Biochemist: The target is a bacterial polymerase nucleotidyl transferase domain-containing protein.

Target sequence: MINIEKLKEDIINRLKPLDLEQIILFGSYAYGTPTKDSDIDLYVVTKDDYIPQSYRENIDIKLKVSRAIKDLQKIIPIDTITHTKAMNKKFIQMGSMFSKEILNKGIQIYG

Starting minibinder sequence: QLVEVNRFNIMLPDGRTYIVDVEGELTEEDFEKVFKAMQANLDSIPDSGDRLRLVLVGGDRVLIKDSDDRVVLTVDLNQ

Structural biologist: Every structure and outcome here is computed rather than measured.

Biochemist: What does N9T do in the binder's first strand?

Structural biologist: Asn9 rests against target Ile81 and hydrogen-bonds to His83 and the Thr82 backbone. The mutant ranks about level with the parent sequence, our best design so far, which is kept. Threonine retains the Ile81 and His83 contacts, so another small polar group seems to suffice.

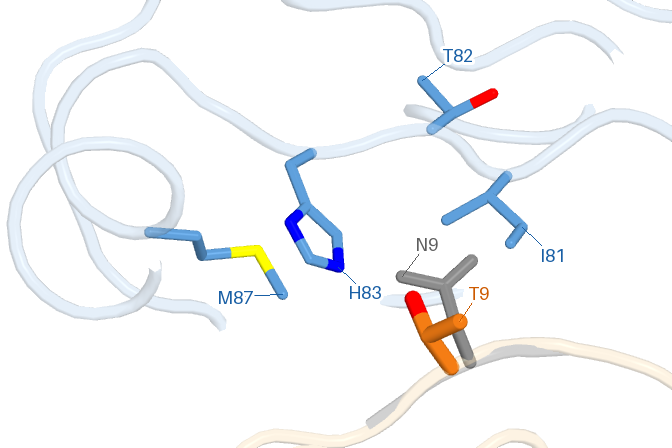
N9T beside target Ile81, Thr82 and His83, with the old side chain gray, the new one orange and target residues blue. These views use one predicted model apiece and draw its polar contacts as dashes; the text goes by what most predictions agree on, which may be fewer bonds.

Biochemist: And the loop swaps V5L and D14S together?

Structural biologist: Val5 touches target Ile59 and Leu63 and makes a backbone hydrogen bond to Tyr55; binder Asp14 grazes target Met94. The predicted effect is neutral. Leu5 loses the hydrogen bond but keeps both hydrophobic partners, which may be enough, while Ser14 stays peripheral.

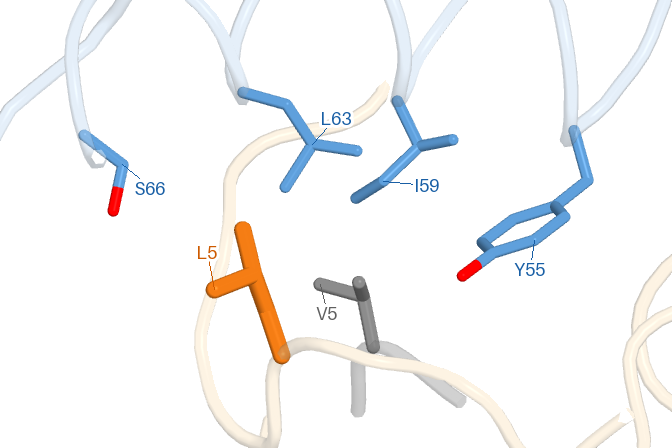
V5L near target Tyr55, Ile59 and Leu63.

Biochemist: What about N9I?

Structural biologist: This replaces the asparagine that meets target Ile81, Thr82 and His83. It ranks far lower, and the binder cannot be placed reliably. Threonine is also branched and is tolerated, so lost polarity is the likelier cause.

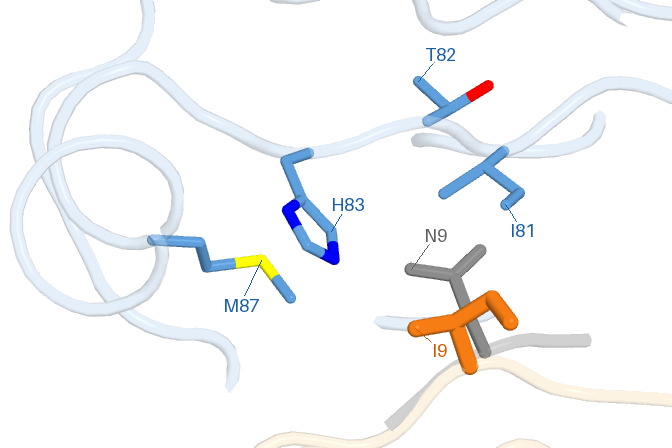
N9I beside target Ile81, Thr82 and His83.

Biochemist: Suppose we pair M11E in the first strand with I19Y in the second?

Structural biologist: Met11 lies against target Met87, Lys90 and Phe91, and binder Ile19 against target Ile81. The pair underperforms in silico. Glu11 hydrogen-bonds to target Asn58 and forms a salt bridge with Lys62, while Tyr19 meets target Asp79, Ile81 and Phe98. But the binder shifts, separating its Phe8 from target Tyr55. The new contacts may not repay the disturbed packing.

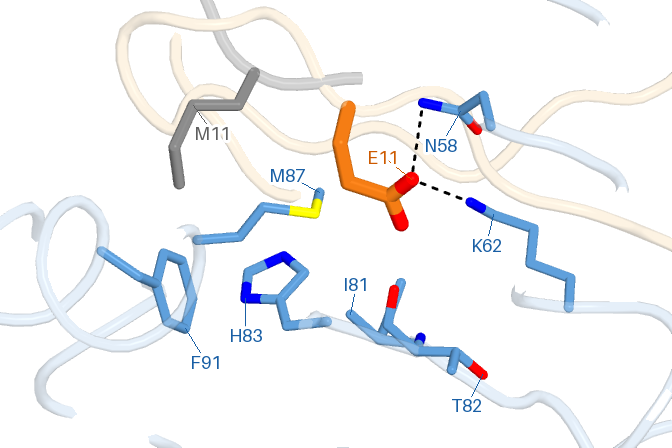
M11E among target Asn58, Lys62, His83 and Met87.

Biochemist: And M11W alone?

Structural biologist: Again the methionine against target Met87, Lys90 and Phe91 is replaced. The predicted effect is negative, with no dependable binding arrangement. A bulky, rigid ring probably fits poorly where a flexible chain can adapt.

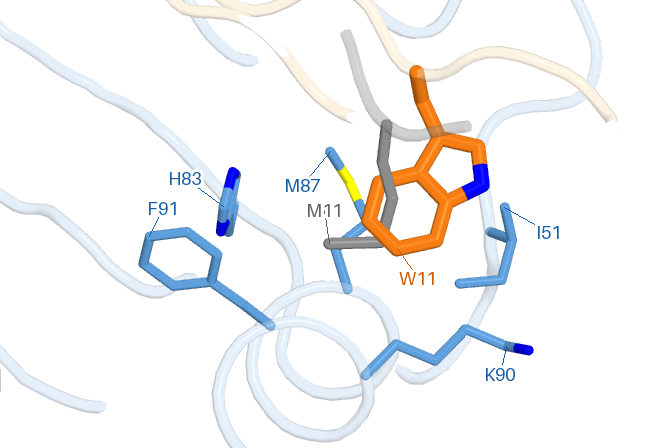
M11W near target Met87, Lys90 and Phe91.

Biochemist: How does R7D, a charge reversal in the first strand, fare?

Structural biologist: Arg7 forms a salt bridge with target Asp79. The ranking hardly moves. Asp7 only brushes target Lys62, suggesting the bridge is dispensable.

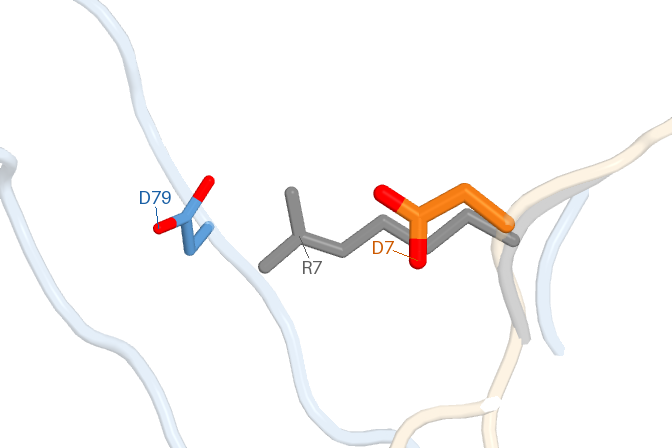
R7D with target Asp79.

Biochemist: What of F8W and R16F, in the first and second strands?

Structural biologist: Phe8 nestles against target Tyr55, Ile59 and Lys62, while Arg16 just reaches target Met94. This mutant ranks lower. Phe16 settles against Met94, but Trp8 lacks the Tyr55 contact. The larger ring may fit badly, though neither swap is isolated.

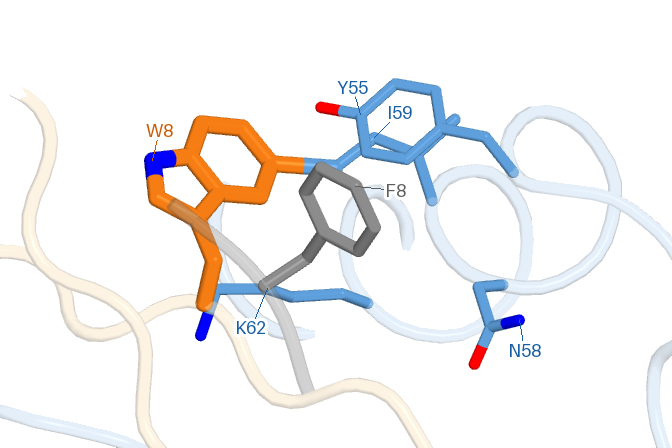
F8W beside target Tyr55, Ile59 and Lys62.

Biochemist: And F35W in the first helix, with D50N in a loop?

Structural biologist: Phe35 skims target Pro52 and Gln53, and binder Asp50 touches target Phe98. The mutant outperforms the parent sequence in silico by a wide margin, so both swaps carry forward. Trp35 lies against target Ser54, Tyr55 and Asn58, while Asn50 stays on Phe98. Binder Asn9 gains a backbone hydrogen bond to Asn58, and binder Thr17 takes over its bond to target His83. The broad indole plausibly covers surface that phenylalanine misses, but D50N may contribute too.

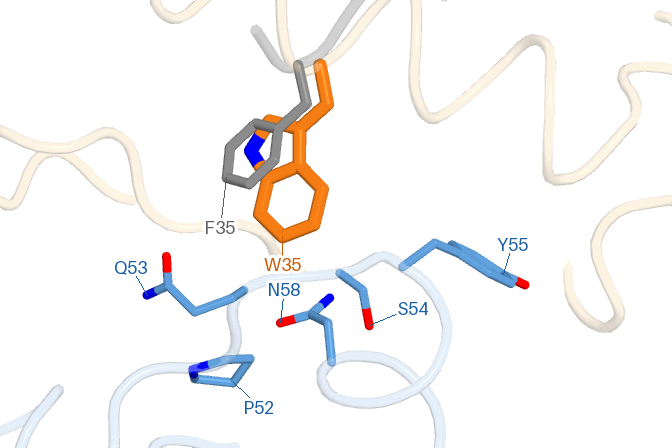
F35W near target Ser54, Tyr55 and Asn58.

Biochemist: What happens with G15M in the second strand?

Structural biologist: Gly15 makes only glancing contact with target Lys90, Phe91 and Met94. The predicted effect is strongly negative. Met15 leans on Lys90, but binder Pro13 loses its backbone hydrogen bond to that lysine. Glycine may permit a backbone shape that methionine strains.

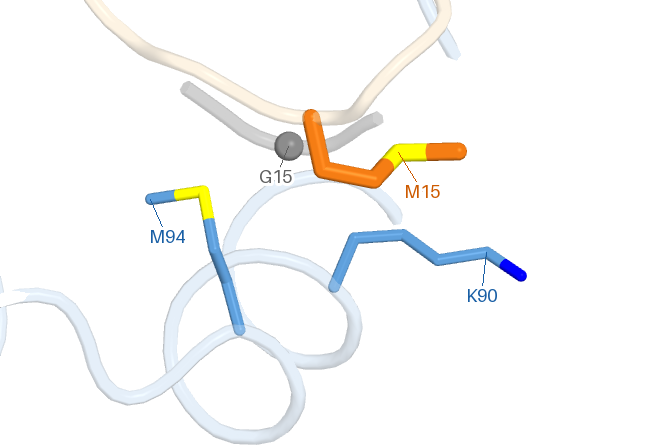
G15M with target Lys90 and Met94.

Biochemist: How about I19P in the second strand, plus E32Y in the first helix?

Structural biologist: Ile19 touches target Ile81; Glu32 sits against target Ser54 and Tyr55, hydrogen-bonding to the latter's backbone. The pair ranks far lower. Neither replacement holds a consistent contact, and the binder's first strand loses interactions too. Proline could disrupt the sheet, and tyrosine removes a carboxylate suited to backbone bonding, so either might be responsible.

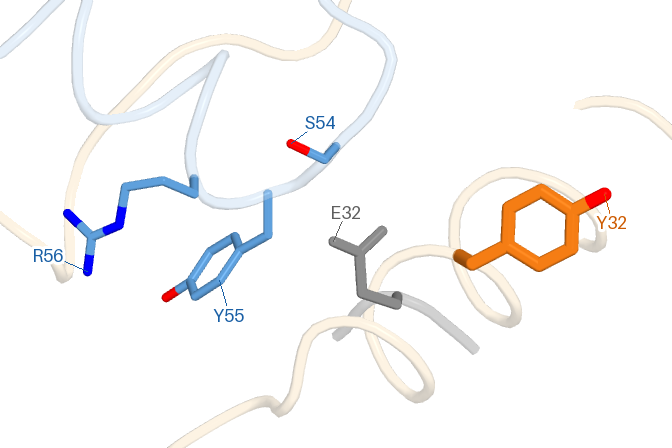
E32Y beside target Ser54, Tyr55 and Arg56.

Biochemist: And F31M in that helix?

Structural biologist: Phe31 rests on target Tyr55. This mutant ranks far higher and becomes the parent sequence. Met31 still touches Tyr55, while binder Glu32 adds a hydrogen bond to the target's Arg56 backbone and Trp35 reaches target Pro52. Binder Met11 trades target Phe91 for Ile51. A more pliable side chain probably lets the helix settle better.

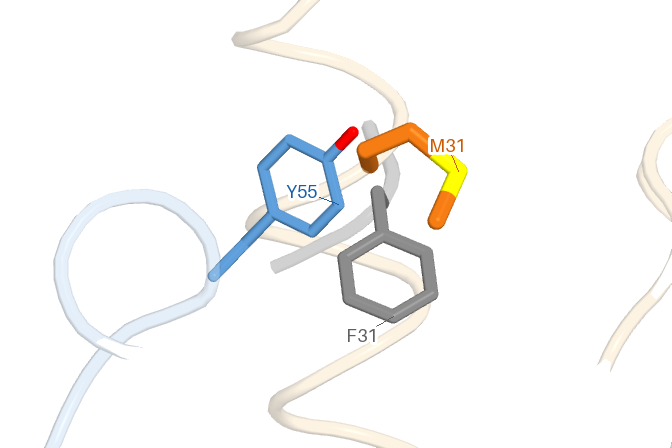
F31M with target Tyr55.

Biochemist: What do F8I and M11S do together in the first strand?

Structural biologist: Phe8 contacts target Tyr55, Ile59 and Lys62, and Met11 now contacts target Ile51, Met87 and Lys90. The combination underperforms badly in silico. Ile8 keeps the same partners, but Ser11 exchanges packing for hydrogen bonds to target Asn58 and His83, and binder Val3 and Val5 lose contacts. Shrinking both side chains likely buries too little hydrophobic surface.

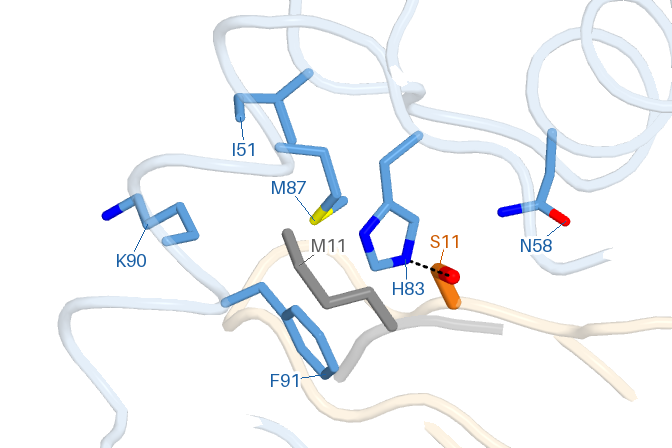
M11S among target Ile51, Asn58, His83 and Met87.

Biochemist: And N9I combined with E32M?

Structural biologist: Asn9 touches target Ile81 and hydrogen-bonds with Asn58 and Thr82; Glu32 bonds to the target backbone at Tyr55 and Arg56. The predicted effect is sharply negative, and no trustworthy placement emerges. That echoes N9I alone, so it says little about methionine.

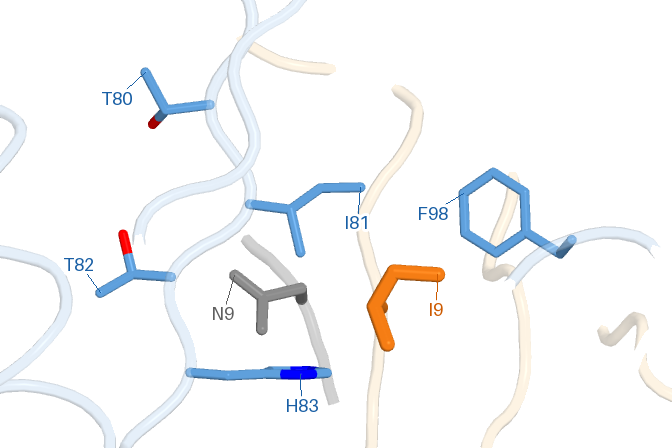
N9I near target Ile81, Thr82 and His83.

Biochemist: What about N9E, with T17V in the second strand?

Structural biologist: Asn9 has those same partners, while Thr17 hydrogen-bonds to target His83 and touches Phe91. The mutant roughly ties with the parent sequence, which stays. Glu9 preserves asparagine's contacts and adds a salt bridge to target Lys62; Val17 meets target His83, Phe91 and Phe98. This fits a need for hydrogen-bonding ability at binder position 9.

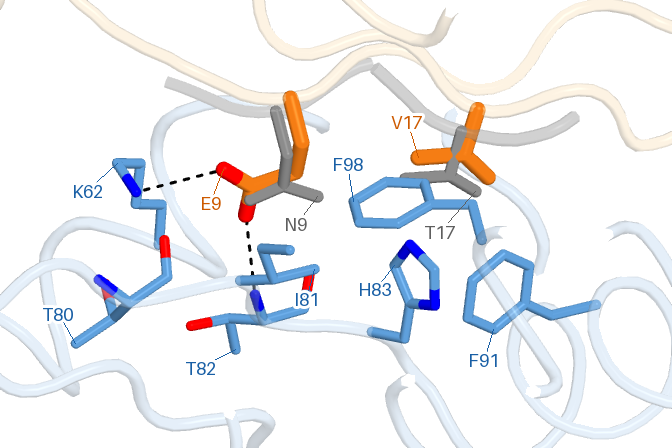
N9E and T17V among target Lys62, Thr82, His83 and Phe91.

Biochemist: How do the helix swaps E28A and E32L fare?

Structural biologist: Both glutamates touch target Tyr55. Glu28 also forms a salt bridge with target Arg56, and Glu32 bonds to the backbone of both those residues. The mutant ranks much lower. Ala28 keeps Tyr55, but Leu32 has no stable partner and binder Trp35 loses target Pro52. Leucine's side chain cannot hydrogen-bond, a plausible cause, though the missing bridge could matter too.

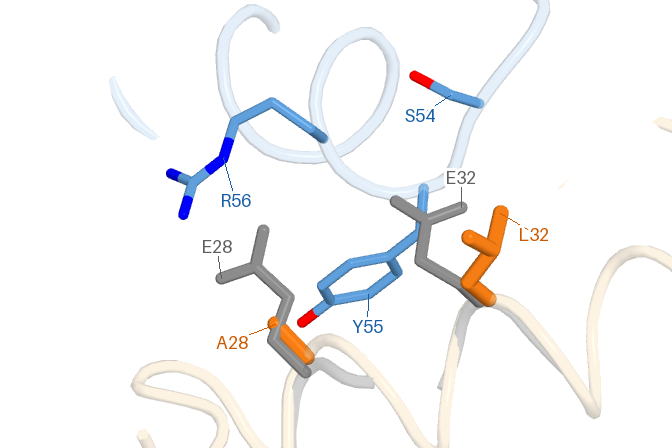
E32L and E28A beside target Ser54, Tyr55 and Arg56.

Biochemist: And I19V with E28N?

Structural biologist: Ile19 sits on target Ile81, and Glu28 meets target Tyr55 and Arg56. The prediction is essentially unchanged. Val19 keeps Ile81 and Asn28 hydrogen-bonds to Arg56, so a neutral polar contact apparently substitutes for the bridge.

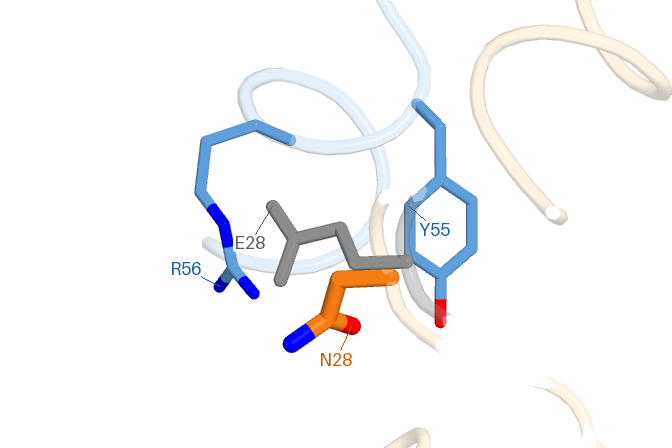
E28N with target Tyr55 and Arg56.

Biochemist: What about P13I in a loop, with M31Q in the helix?

Structural biologist: Pro13 makes a backbone hydrogen bond to target Lys90, and Met31 lies on target Tyr55. Together the swaps underperform in silico. Both contacts survive, though binder Glu4 loses a salt bridge to target Arg56. The contacts give no clear explanation; a looser loop or a more polar neighbor for Tyr55 might be responsible.

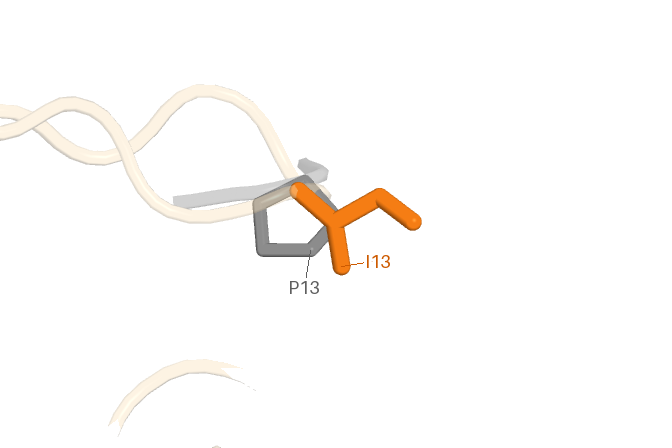
P13I, with no target residue near enough to draw.

Biochemist: And D14I in that loop?

Structural biologist: Asp14 only grazes target Lys90 and Met94. The mutant ranks far lower. Ile14 still scarcely reaches Met94, so local contacts do not explain it, although some are lost elsewhere. Since serine is tolerated alongside V5L, the loop may need a small polar residue to hold its shape.

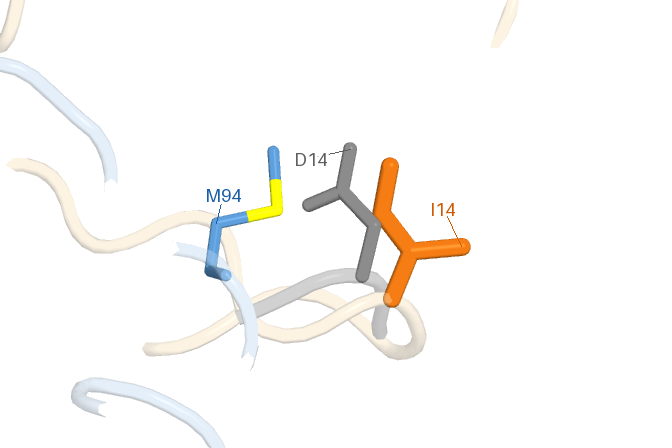
D14I with target Met94.

Biochemist: What does V3A do in the N-terminal loop?

Structural biologist: Val3 leans against target Tyr55. There is no appreciable change in rank, and the swap is not kept. Ala3 hardly reaches the ring, suggesting this contact contributes little.

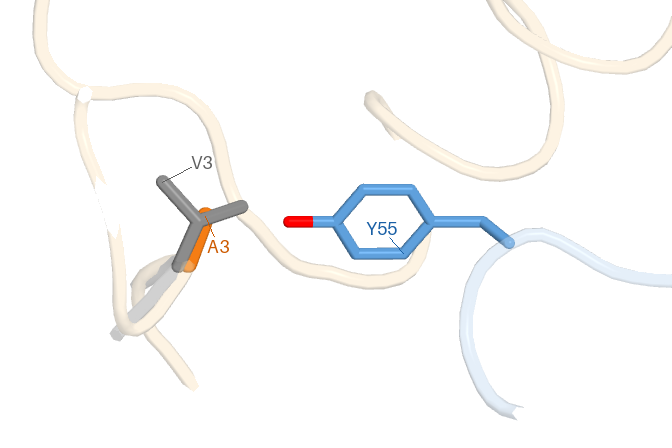
V3A with target Tyr55.

Biochemist: Which design ranks highest overall?

Structural biologist: The one carrying F31M, F35W and D50N, which ranks far above the start and has a confidently predicted interface.

Its sequence: QLVEVNRFNIMLPDGRTYIVDVEGELTEEDMEKVWKAMQANLDSIPDSGNRLRLVLVGGDRVLIKDSDDRVVLTVDLNQ

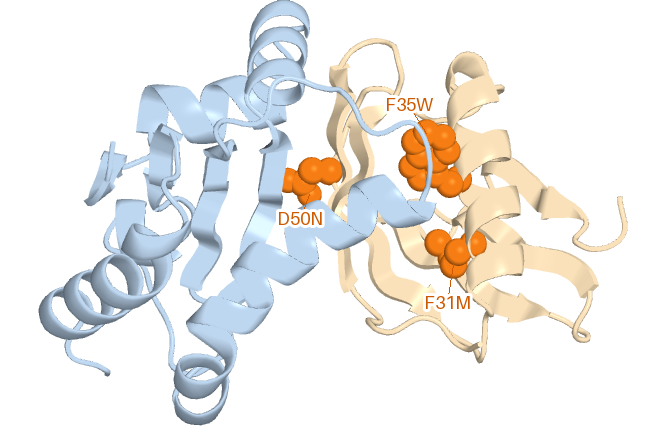
The whole final complex, with the target pale blue, the binder pale orange and side chains differing from the start as orange spheres.

Biochemist: So what does this target want from a binder?

Structural biologist: The predictions favor surrounding target Tyr55 with binder Phe8, a flexible Met31 and a broad Trp35, the last seen only alongside Asn50. They also favor binder Glu32 bonding to the neighboring target backbone; every mutant replacing it ranks far lower, though each carries a second swap. Along the binder's first strand, they favor a hydrogen-bonding side chain at position 9, beside target Thr82, and a flexible hydrophobic methionine at 11, against target Met87 and Lys90.

Binder positions 3 and 7 look permissive, and extra salt bridges bring no evident predicted gain. The changes to avoid in the binder are isoleucine at 9 or 14, tryptophan at 11 and methionine in place of Gly15, and probably also polar residues at 11, hydrophobic ones at 32 and proline at 19.